The target was a bacterial Ig-like domain-containing protein from Magnetococcus. The site combined short stretches of strand with neighbouring loops, a surface rich in small and polar residues with a few acidic ones.

Target sequence: MSNCIDGTLGVNFTKRASRPDFQLGHTVRGNENTLWIYVLAAEAVATGSCTVNTTTYALTDAAGNHTAEAAFAAGEYGWVKQSAGLTV

The binder was an antibody Fv, starting from: VH: QVQLVESGPEMRKPGESLKISCKTSGYNFKDYAIAWVRQLPGKGLQWMGIINPGDGDTRYHPSVQGHVTMSTDSSLTTAYLQWSSLKASDTGIYYCARIGEPNSPDYDNQSWGQGTLVTVSS VL: DIQLTQSPDSLAVSLGERATINCKSSQSLFIKLLNINFLAWYQHKSGQPPKLLFFWASVRASGVSDRFSGSGSGTDFTLTIDNLQAEDVALYYCQHLRGKIYNFGQGTKLEIK

Structure prediction before any mutation:
Amino acid sequence: MSNCIDGTLGVNFTKRASRPDFQLGHTVRGNENTLWIYVLAAEAVATGSCTVNTTTYALTDAAGNHTAEAAFAAGEYGWVKQSAGLTV
Amino acid sequence: QVQLVESGPEMRKPGESLKISCKTSGYNFKDYAIAWVRQLPGKGLQWMGIINPGDGDTRYHPSVQGHVTMSTDSSLTTAYLQWSSLKASDTGIYYCARIGEPNSPDYDNQSWGQGTLVTVSS
Amino acid sequence: DIQLTQSPDSLAVSLGERATINCKSSQSLFIKLLNINFLAWYQHKSGQPPKLLFFWASVRASGVSDRFSGSGSGTDFTLTIDNLQAEDVALYYCQHLRGKIYNFGQGTKLEIK
């Protein structure tokens, strides 16, 4: 189970919202030394590997350097985990 | 300078195993996914799948799911494609590629291996 | 699963003339929130790896001649080669970049008439 550990309030890594709860690009730490980044899905994104544009923080379903632990509908905001070996 | 150097040509019979390699250099191996693309006789290019060396996350095209295995060795900065049981229909040229993310101008930043010819015949 | 159909399967064009290759997608490749069409064009010559010509339908890749142009949106896309040269003889493929599976079109063989 993935949880925020850096004291940021209101973080739920599986929550998806139609309005932003956080600023795009906001980064928090999770358990097991994970980094998470707040993004906007430009399309429907399945669980698993996904891609974040590190300038605009747009999320797409293309396999890439981040992981979605819950699906996004297009236009939803939420958190994705950085894959090992990359920093945001 | 980014380079992807693939292993040499292979000749096999149906039912035999094979593992081909894609040795990378000139960049941080864990920062980019590796895609595999093959050219089959008479069928053109086929995207086979992608592997993220950072966490091992792997996506296969359904046409090869369960038939091939993609893997990496980060200490050798090498990606692998392997079959436990080759079919004659696996004959073709196999390319590995490091390709930038498609929602970024970095997509233009591509490096390809030279191709590995795999021939499977009785 | 998004399928791409190219037309024609092959064509022969005289040197100096224009070649036109079409690609039709079974689903829209346009993502409105990004204002991007997720389609690429590749050139593939025997003995060489595929070479990117265009991404996002119309953005020219580095090192690609301005004789090439890419256009279209949604489900219909076109690659155009003006002032055809002998070096342009190759197979040409469109590829979509939406989702987790990146199908190529079946390819178009371009020859000099």
């Amino acid at each position: 189970m993935s949880n925020c550990i850096d004291g940021t309030l209101g973080v739920n890594f599986t929550k998806r919202a139609s309005r932003p709860d956080f600023q795009l690009g906001h980064t928090v730490r999770g358990n097991e030394n994970t980094l998470w980044i707040y993004v906007l899905a430009a399309e429907a994104v399945a669980t698993g590997s996904c891609t974040v544009n590190t300038t605009t923080y747009a999320l797409t379903d293309a396999a890439g350097n981040h992981t979605a632990e819950a699906a996004f509908a297009a236009g939803e905001y939420g958190w994705v985990k950085q894959s090992a070996g990359l920093t945001v | 300078q980014v380079q992807l150097v693939e292993s040499g040509p292979e000749m096999r019979k149906p039912g035999e195993s094979l593992k081909i390699s894609c040795k990378t250099s000139g960049y941080n191996f864990k920062d980019y996914a590796i895609a595999w693309v093959r050219q089959l006789p008479g069928k053109g290019l086929q995207w086979m799948g992608i592997i993220n060396p950072g966490d091992g996350d792997t996506r296969y095209h359904p046409s090869v799911q369960g038939h091939v295995t993609m893997s990496t060795d980060s200490s050798l900065t090498t990606a692998y494609l392997q079959w436990s049981s080759l079919k004659a229909s696996d004959t073709g040229i196999y390319y590995c590629a490091r390709i930038g993310e498609p929602n970024s101008p970095d997509y233009d930043n591509q490096s390809w291996g030279q191709g590995t010819l795999v021939t499977v015949s009785s | 699963d998004i399928q791409l159909t190219q037309s024609p399967d092959s064509l022969a064009v005289s040197l100096g003339e224009r070649a036109t290759i079409n690609c039709k997608s079974s689903q829209s490749l346009f993502i409105k929130l990004l204002n991007i069409n997720f389609l690429a064009w590749y050139q593939h010559k025997s003995g060489q790896p595929p070479k990117l010509l265009f991404f996002w339908a119309s953005v020219r890749a580095s090192g690609v001649s301005d004789r090439f142009s890419g256009s279209g949106s949604g489900t219909d896309f076109t690659l155009t080669i003006d002032n055809l040269q002998a070096e342009d003889v190759a197979l040409y493929y469109c590829q979509h970049l939406r989702g987790k599976i990146y199908n190529f079109g079946q390819g178009t063989k371009l020859e000099i008439k």

Every structure and binding outcome here was predicted, and none was measured. Numbering runs sequentially along each chain rather than following an antibody scheme. Binder residues are marked heavy or light, and unmarked residues belong to the target. Each mutant was built on the best design so far, the working design, and compared with it.

## Mutant 1

This mutant combined E to T at heavy position 101, I to R at light 31 and R to S at light 98. Its predicted affinity came out behind the starting design's.

Heavy E101, in CDR-H3, had rested against T51 and hydrogen-bonded to N65. Light I31, in CDR-L1, had leaned on A42 and E43, while light R98, in CDR-L3, formed a salt bridge with E43. The mutant could not be placed reliably, so its contacts were unknown. Serine cannot make that salt bridge, and the new arginine may have been a poor substitute from its different position.

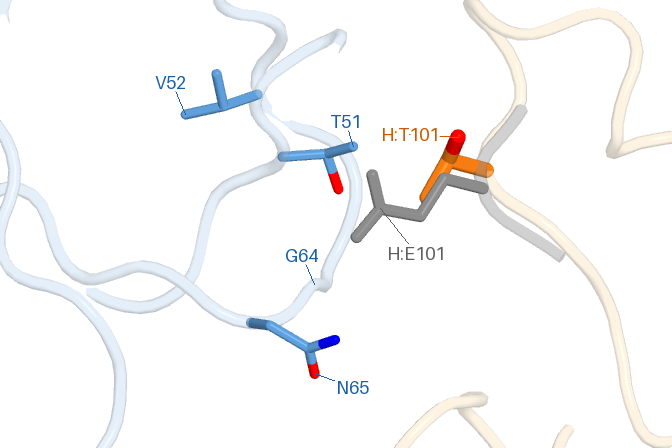
E to T at heavy 101 beside target T51 and N65, with the old side chain gray, the new one orange and target residues blue. The close-ups each come from a single predicted structure, whose polar contacts are dashed; the text counts only contacts that most of the models share.

## Mutant 2

Given N to D at heavy position 52 and D to E at heavy 55, both in CDR-H2, the binder was expected to bind worse.

Heavy N52 had hydrogen-bonded to the G64 backbone, and heavy D55 to S83. No dependable pose emerged. Aspartate lacks asparagine's donor group, which would matter if the partner was a backbone carbonyl, and it also put a further negative charge close to heavy 55.

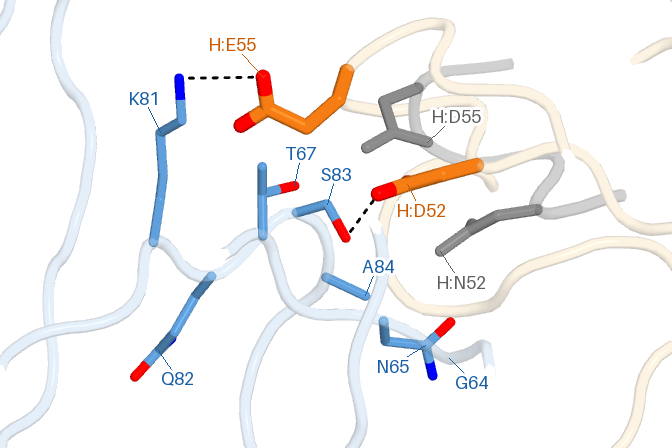
N to D at heavy 52 and D to E at heavy 55, near target G64, T67 and S83.

## Mutant 3

In the light chain, L to I at position 34 and K to I at position 100 weakened predicted binding.

Light L34 had sat against A42. Light K100, in CDR-L3, had lain along D61, formed a salt bridge with it and hydrogen-bonded to the backbones of S49 and D61. The mutant's placement was uncertain, but isoleucine can supply neither the charge nor those bonds, making the lysine's loss the likelier cause.

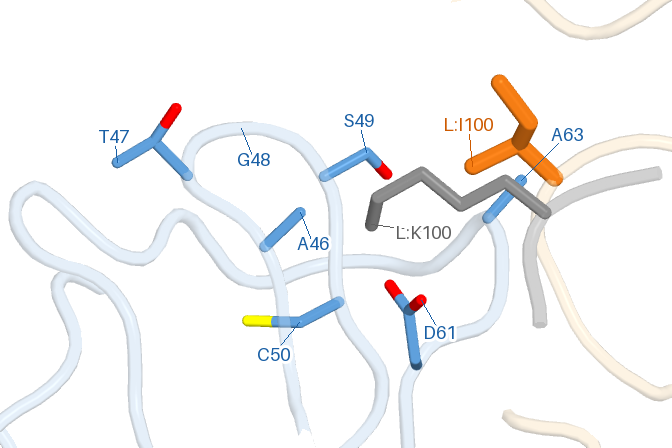
K to I at light 100, near target S49 and D61.

## Mutant 4

Compared with the working design, S to T at heavy position 104, R to K at light 98 and K to T at light 100 produced looser predicted binding.

Heavy S104 had only grazed N53, whereas the light-chain residues had paired with E43 and D61. Again the model found no convincing pose. Lysine at light 98 kept the charge with less reach, and threonine at light 100 was short and neutral, so both pairings may have suffered.

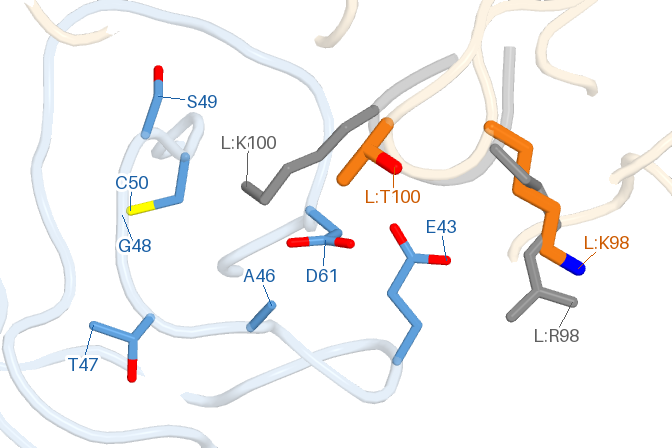
K to T at light 100 and R to K at light 98, near target E43, S49 and D61.

## Mutant 5

With G to N at light position 99 and K to H at light 100, computed affinity was compromised.

Light G99 had skimmed D61, A62 and A63. The new arrangement could not be modelled with confidence. Histidine is shorter than lysine and mostly uncharged at neutral pH, so it probably served D61 poorly, although replacing the glycine could also have strained the loop.

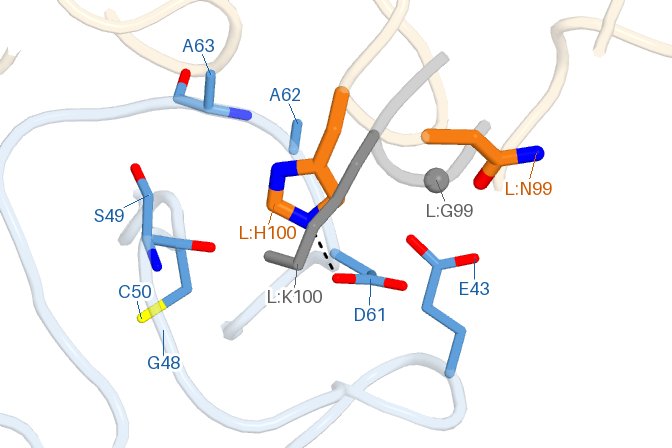
K to H at light 100 and G to N at light 99, near target S49, D61, A62 and A63.

## Mutant 6

Checked in silico, D to N at heavy position 31, N to D at heavy 52 and E to D at heavy 101 looked like a downgrade.

Heavy D31, in CDR-H1, had been in marginal contact with N65, G85 and L86. There was no trustworthy pose to inspect. As in mutant 2, the G64 bond from heavy 52 was at risk, and the shorter acid at heavy 101 may have fallen short of T51 and N65.

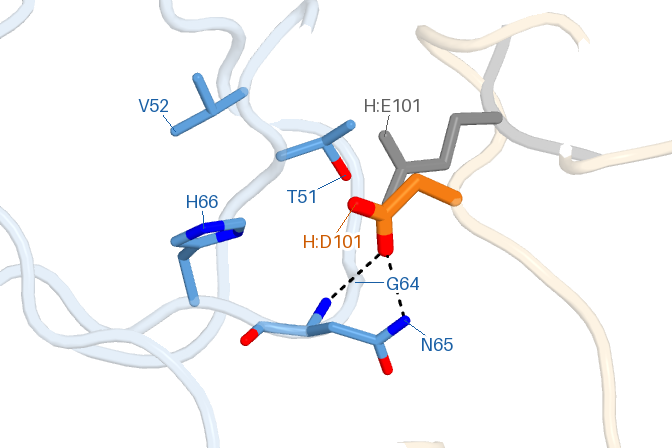
E to D at heavy 101, near target T51, V52 and N65.

## Mutant 7

The swaps were E to Q at heavy position 101, P to S at heavy 102 and Y to W at light 102. Predicted affinity came out ahead of the working design's.

Heavy Q101 stayed against T51 but hydrogen-bonded to the V52 backbone instead of N65, plausibly because an amide can donate a bond where a carboxylate cannot. Heavy S102 brushed A62, as the proline had, and also T51. Light W102 kept the tyrosine's contact with A62 but gave up its bond to the A63 backbone.

Elsewhere, heavy N52 gained a bond to S83, heavy D55 gained one to T67, and light L34 settled against A58. No swap could be credited alone, and all three were carried forward.

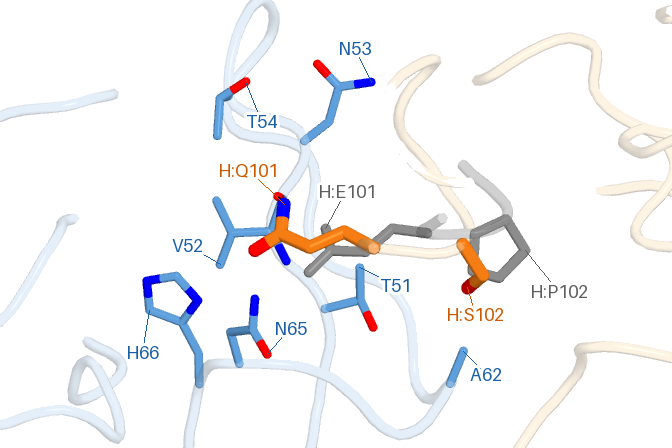
E to Q at heavy 101 and P to S at heavy 102, near target T51, V52, A62 and N65.

## Mutant 8

Given R to S at heavy position 59 and G to L at light 99, the binder was expected to bind about as well as before.

Heavy R59, in CDR-H2, had only skirted T47, G48 and S49, and the serine made no lasting contact. Light L99 pressed against D61, and heavy Q101 against N65. However, the heavy D31 backbone lost a bond to N65, and heavy D55 lost its bond to T67. Gains and losses may have cancelled, and neither swap was kept.

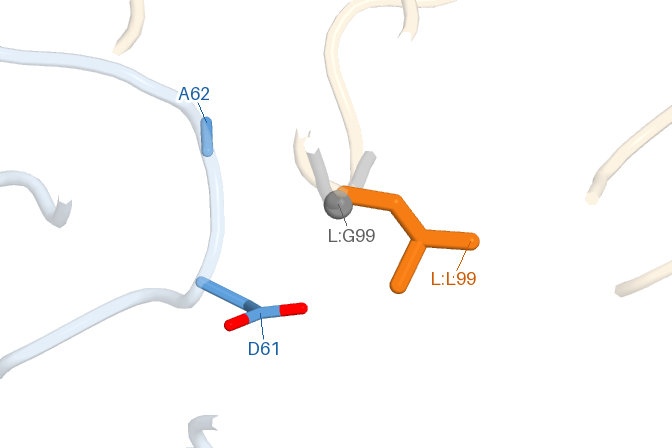
G to L at light 99, near target D61 and A62.

## Mutant 9

In CDR-L3, K to Y at light position 100 and W to M at light 102 weakened modelled binding.

The mutant had no reliable placement. Tyrosine could not reproduce the lysine's salt bridge with D61, and methionine offered A62 a flexible chain in place of a broad ring. Either change could have contributed.

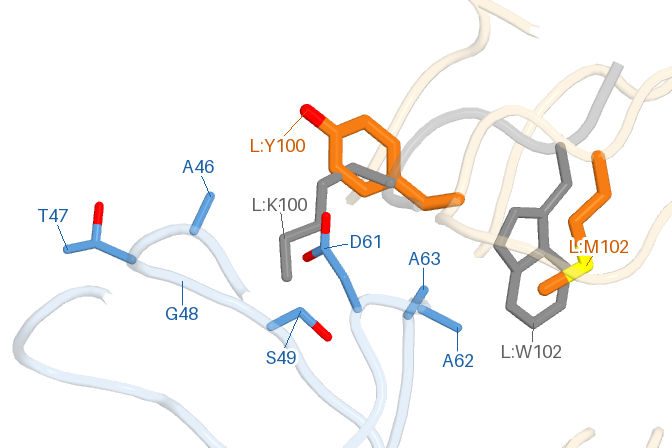
K to Y at light 100 and W to M at light 102, near target S49, D61 and A62.

## Mutant 10

Against the working design, N to R at heavy position 52 and G to A at light 99 produced much tighter predicted binding.

Heavy N52 had bonded to the G64 backbone and S83. The arginine kept the G64 bond, added bonds to S49, T67 and the H66 backbone, and lay against S83. Its long, donor-rich side chain appeared well suited to this polar patch. Light A99 still made only glancing contact with D61 and A62.

In CDR-H1, heavy N28 gained a bond to T87 and heavy D31 closed against L86 and T87, while in CDR-H2 heavy D55 lost its T67 bond. The contacts pointed to the arginine, though it was never tested alone. Both swaps entered the working design.

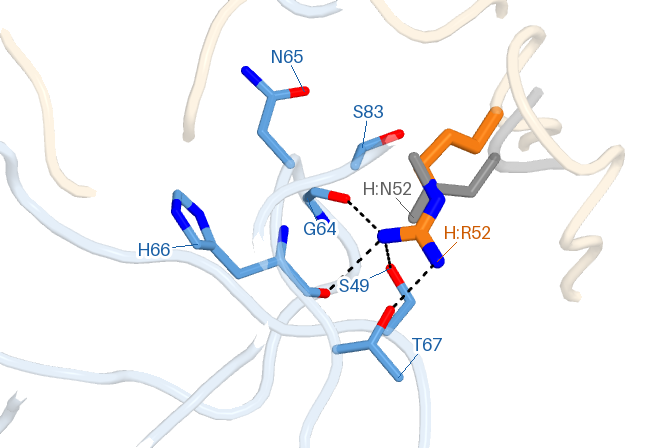
N to R at heavy 52, near target S49, G64, H66, T67 and S83.

## Mutant 11

With A to P at heavy position 33 and G to A at heavy 54, computed affinity improved.

Heavy A33, in CDR-H1, had made no consistent contact, whereas the proline ring sat against G64, where the lack of a side chain allows a close approach. Heavy A54 brushed S83 as well as A84, which the glycine had already grazed. Heavy D31 lost its contact with L86, and heavy Q101 lost bonds it had been making to N65. Closer packing and stiffer loops may have outweighed those losses. Both swaps were kept.

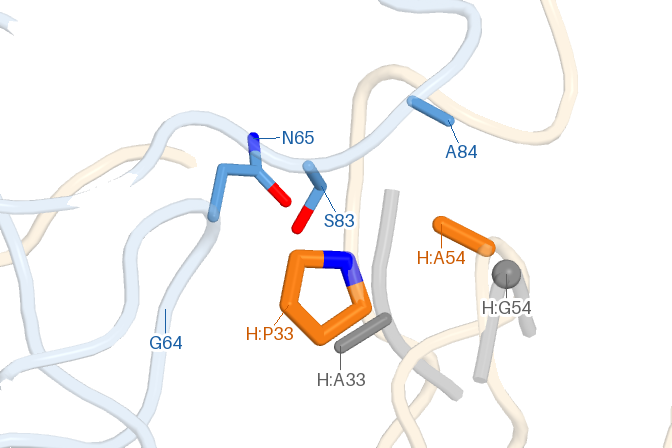
G to A at heavy 54 and A to P at heavy 33, near target G64, S83 and A84.

## Mutant 12

In silico, D to K at heavy position 57 and N to L at heavy 103 looked like a severe downgrade.

Heavy D57, bonded to S49 at the start, by now hardly reached it. Heavy N103, in CDR-H3, bonded to T60 and the backbones of T51 and A58, and it lay against N53 while bonding to it through its own backbone. No credible pose was found. Leucine is similar in size but has no polar group for this network, the likelier problem, although a lysine near heavy R52 may also have been unfavorable.

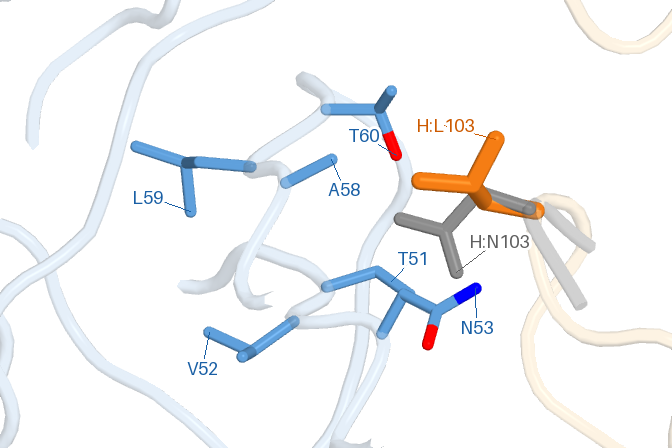
N to L at heavy 103, laid onto the earlier design's pose, near target T51, N53, A58 and T60.

## Mutant 13

This mutant carried D to E at heavy position 31, Y to F at heavy 32 and F to Y at light 38. Its predicted affinity fell far behind the working design's.

Heavy D31 had bonded to the side chain and backbone of T87. The longer glutamate lost those bonds and rested on L86, keeping only the backbone bond to N65. The aromatic swaps left faint contacts unchanged, heavy 32 with N65 and light 38 with T60.

Heavy K30 also left G85, and the bonds from heavy Q101 to V52 and heavy N103 to A58 disappeared. New contacts of heavy I50 with A63, light L33 with L40 and light L34 with A58 apparently did not compensate. Chemically modest swaps seemed to have shifted the whole interface.

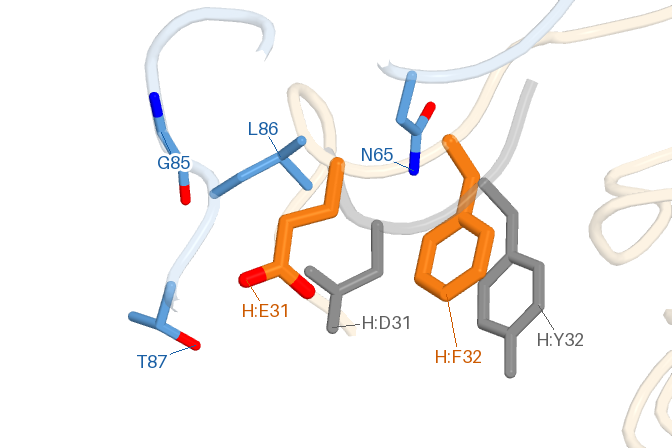
D to E at heavy 31 and Y to F at heavy 32, near target N65, L86 and T87.

## Mutant 14

Given D to N at heavy position 31, N to F at heavy 103 and I to L at light 31, the binder was expected to bind far worse.

Its pose was unresolved. Phenylalanine was bulky and could not make the side-chain bonds of heavy N103, echoing mutant 12. The other swaps may also have disturbed the hold of heavy D31 on T87 and the fit of light I31 against A42 and E43.

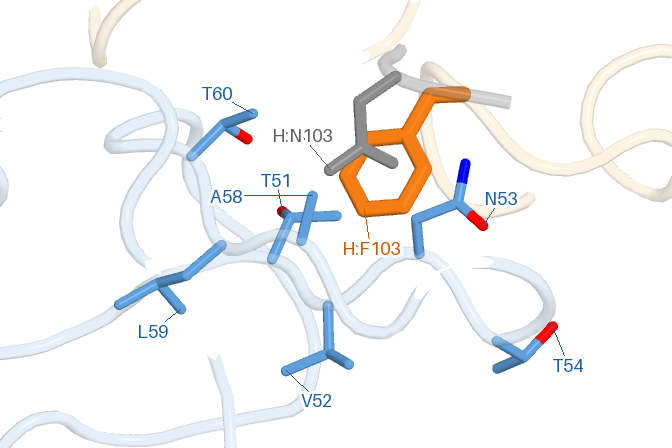
N to F at heavy 103, near target T51, N53, A58 and T60.

## Mutant 15

A to L at heavy position 54 and A to L at light 99 greatly weakened predicted binding.

Both alanines had touched the target only lightly. Heavy L54 now pressed on S83 and L86, and light L99 on E43. The same outlying contacts appeared as in mutant 13, while heavy N28 and heavy K30 lost their hold on G85 and heavy Q101 lost its V52 bond. Leucine at light 99 had been tolerated in mutant 8, so crowding at heavy 54 was the stronger suspect, though the background had since changed.

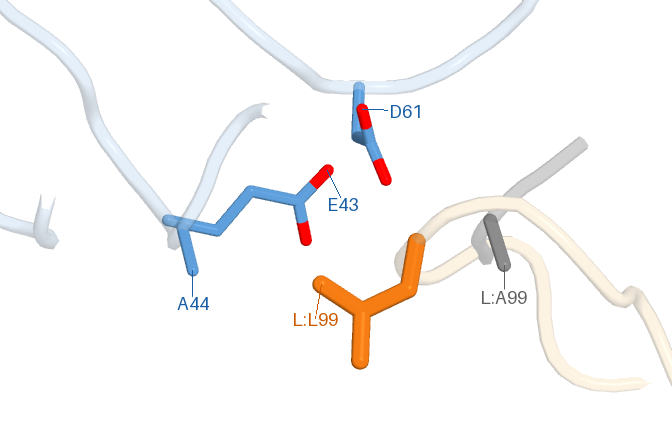
A to L at light 99, near target E43 and D61.

## Mutant 16

Compared with the working design, P to Q at heavy position 33, Q to E at heavy 101 and F to L at light 30 produced roughly equivalent predicted binding.

Heavy Q33 kept the G64 contact and also lay against A63, bonding to its backbone. Heavy E101 stayed on T51 and exchanged the V52 bond for packing and a bond to the backbone at N65. Neither residue at light 30 engaged the target consistently. Both heavy positions thus appeared to allow alternative solutions, and the swaps were not kept.

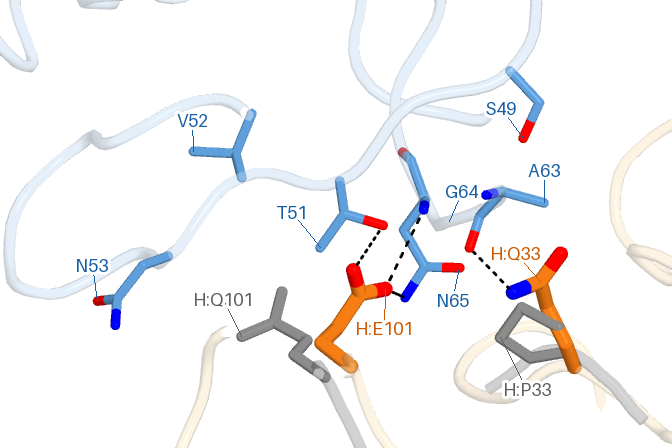
Q to E at heavy 101 and P to Q at heavy 33, near target T51, V52, A63, G64 and N65.

## The final design

The best design was mutant 11, which also carried the swaps from mutants 7 and 10. It had a confidently modelled interface and was predicted to bind far better than the start.

Final sequence: VH: QVQLVESGPEMRKPGESLKISCKTSGYNFKDYPIAWVRQLPGKGLQWMGIIRPADGDTRYHPSVQGHVTMSTDSSLTTAYLQWSSLKASDTGIYYCARIGQSNSPDYDNQSWGQGTLVTVSS VL: DIQLTQSPDSLAVSLGERATINCKSSQSLFIKLLNINFLAWYQHKSGQPPKLLFFWASVRASGVSDRFSGSGSGTDFTLTIDNLQAEDVALYYCQHLRAKIWNFGQGTKLEIK

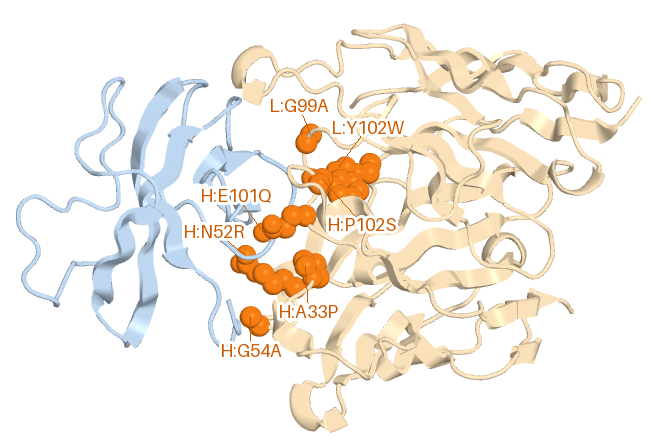
The whole final complex, with the target pale blue, the binder pale orange and side chains that differ from the start as orange spheres.

## What this target wants

The predictions favored a largely polar interface. On the heavy chain, that meant a long hydrogen-bond donor, arginine, at 52 for G64, H66 and T67, a compact amide at 103 for T51, N53, A58 and T60, and a short acid at 31 for T87. Heavy N28 and heavy K30 supported the contact around G85. Heavy 101 accepted glutamine or glutamate against T51, and heavy 33 accepted proline or glutamine against G64.

On the light chain, they favored long cations, arginine at 98 for E43 and lysine at 100 for D61. Aliphatic side chains at 31, 33 and 34 covered A42, and an aromatic ring at 102 covered A62.

The changes to avoid were replacing light K100, putting a hydrophobe at heavy 103 or aspartate at heavy 52, shortening heavy 101, lengthening heavy 31 and adding bulk at heavy 54. Because every mutant combined swaps, each of these preferences remained an inference.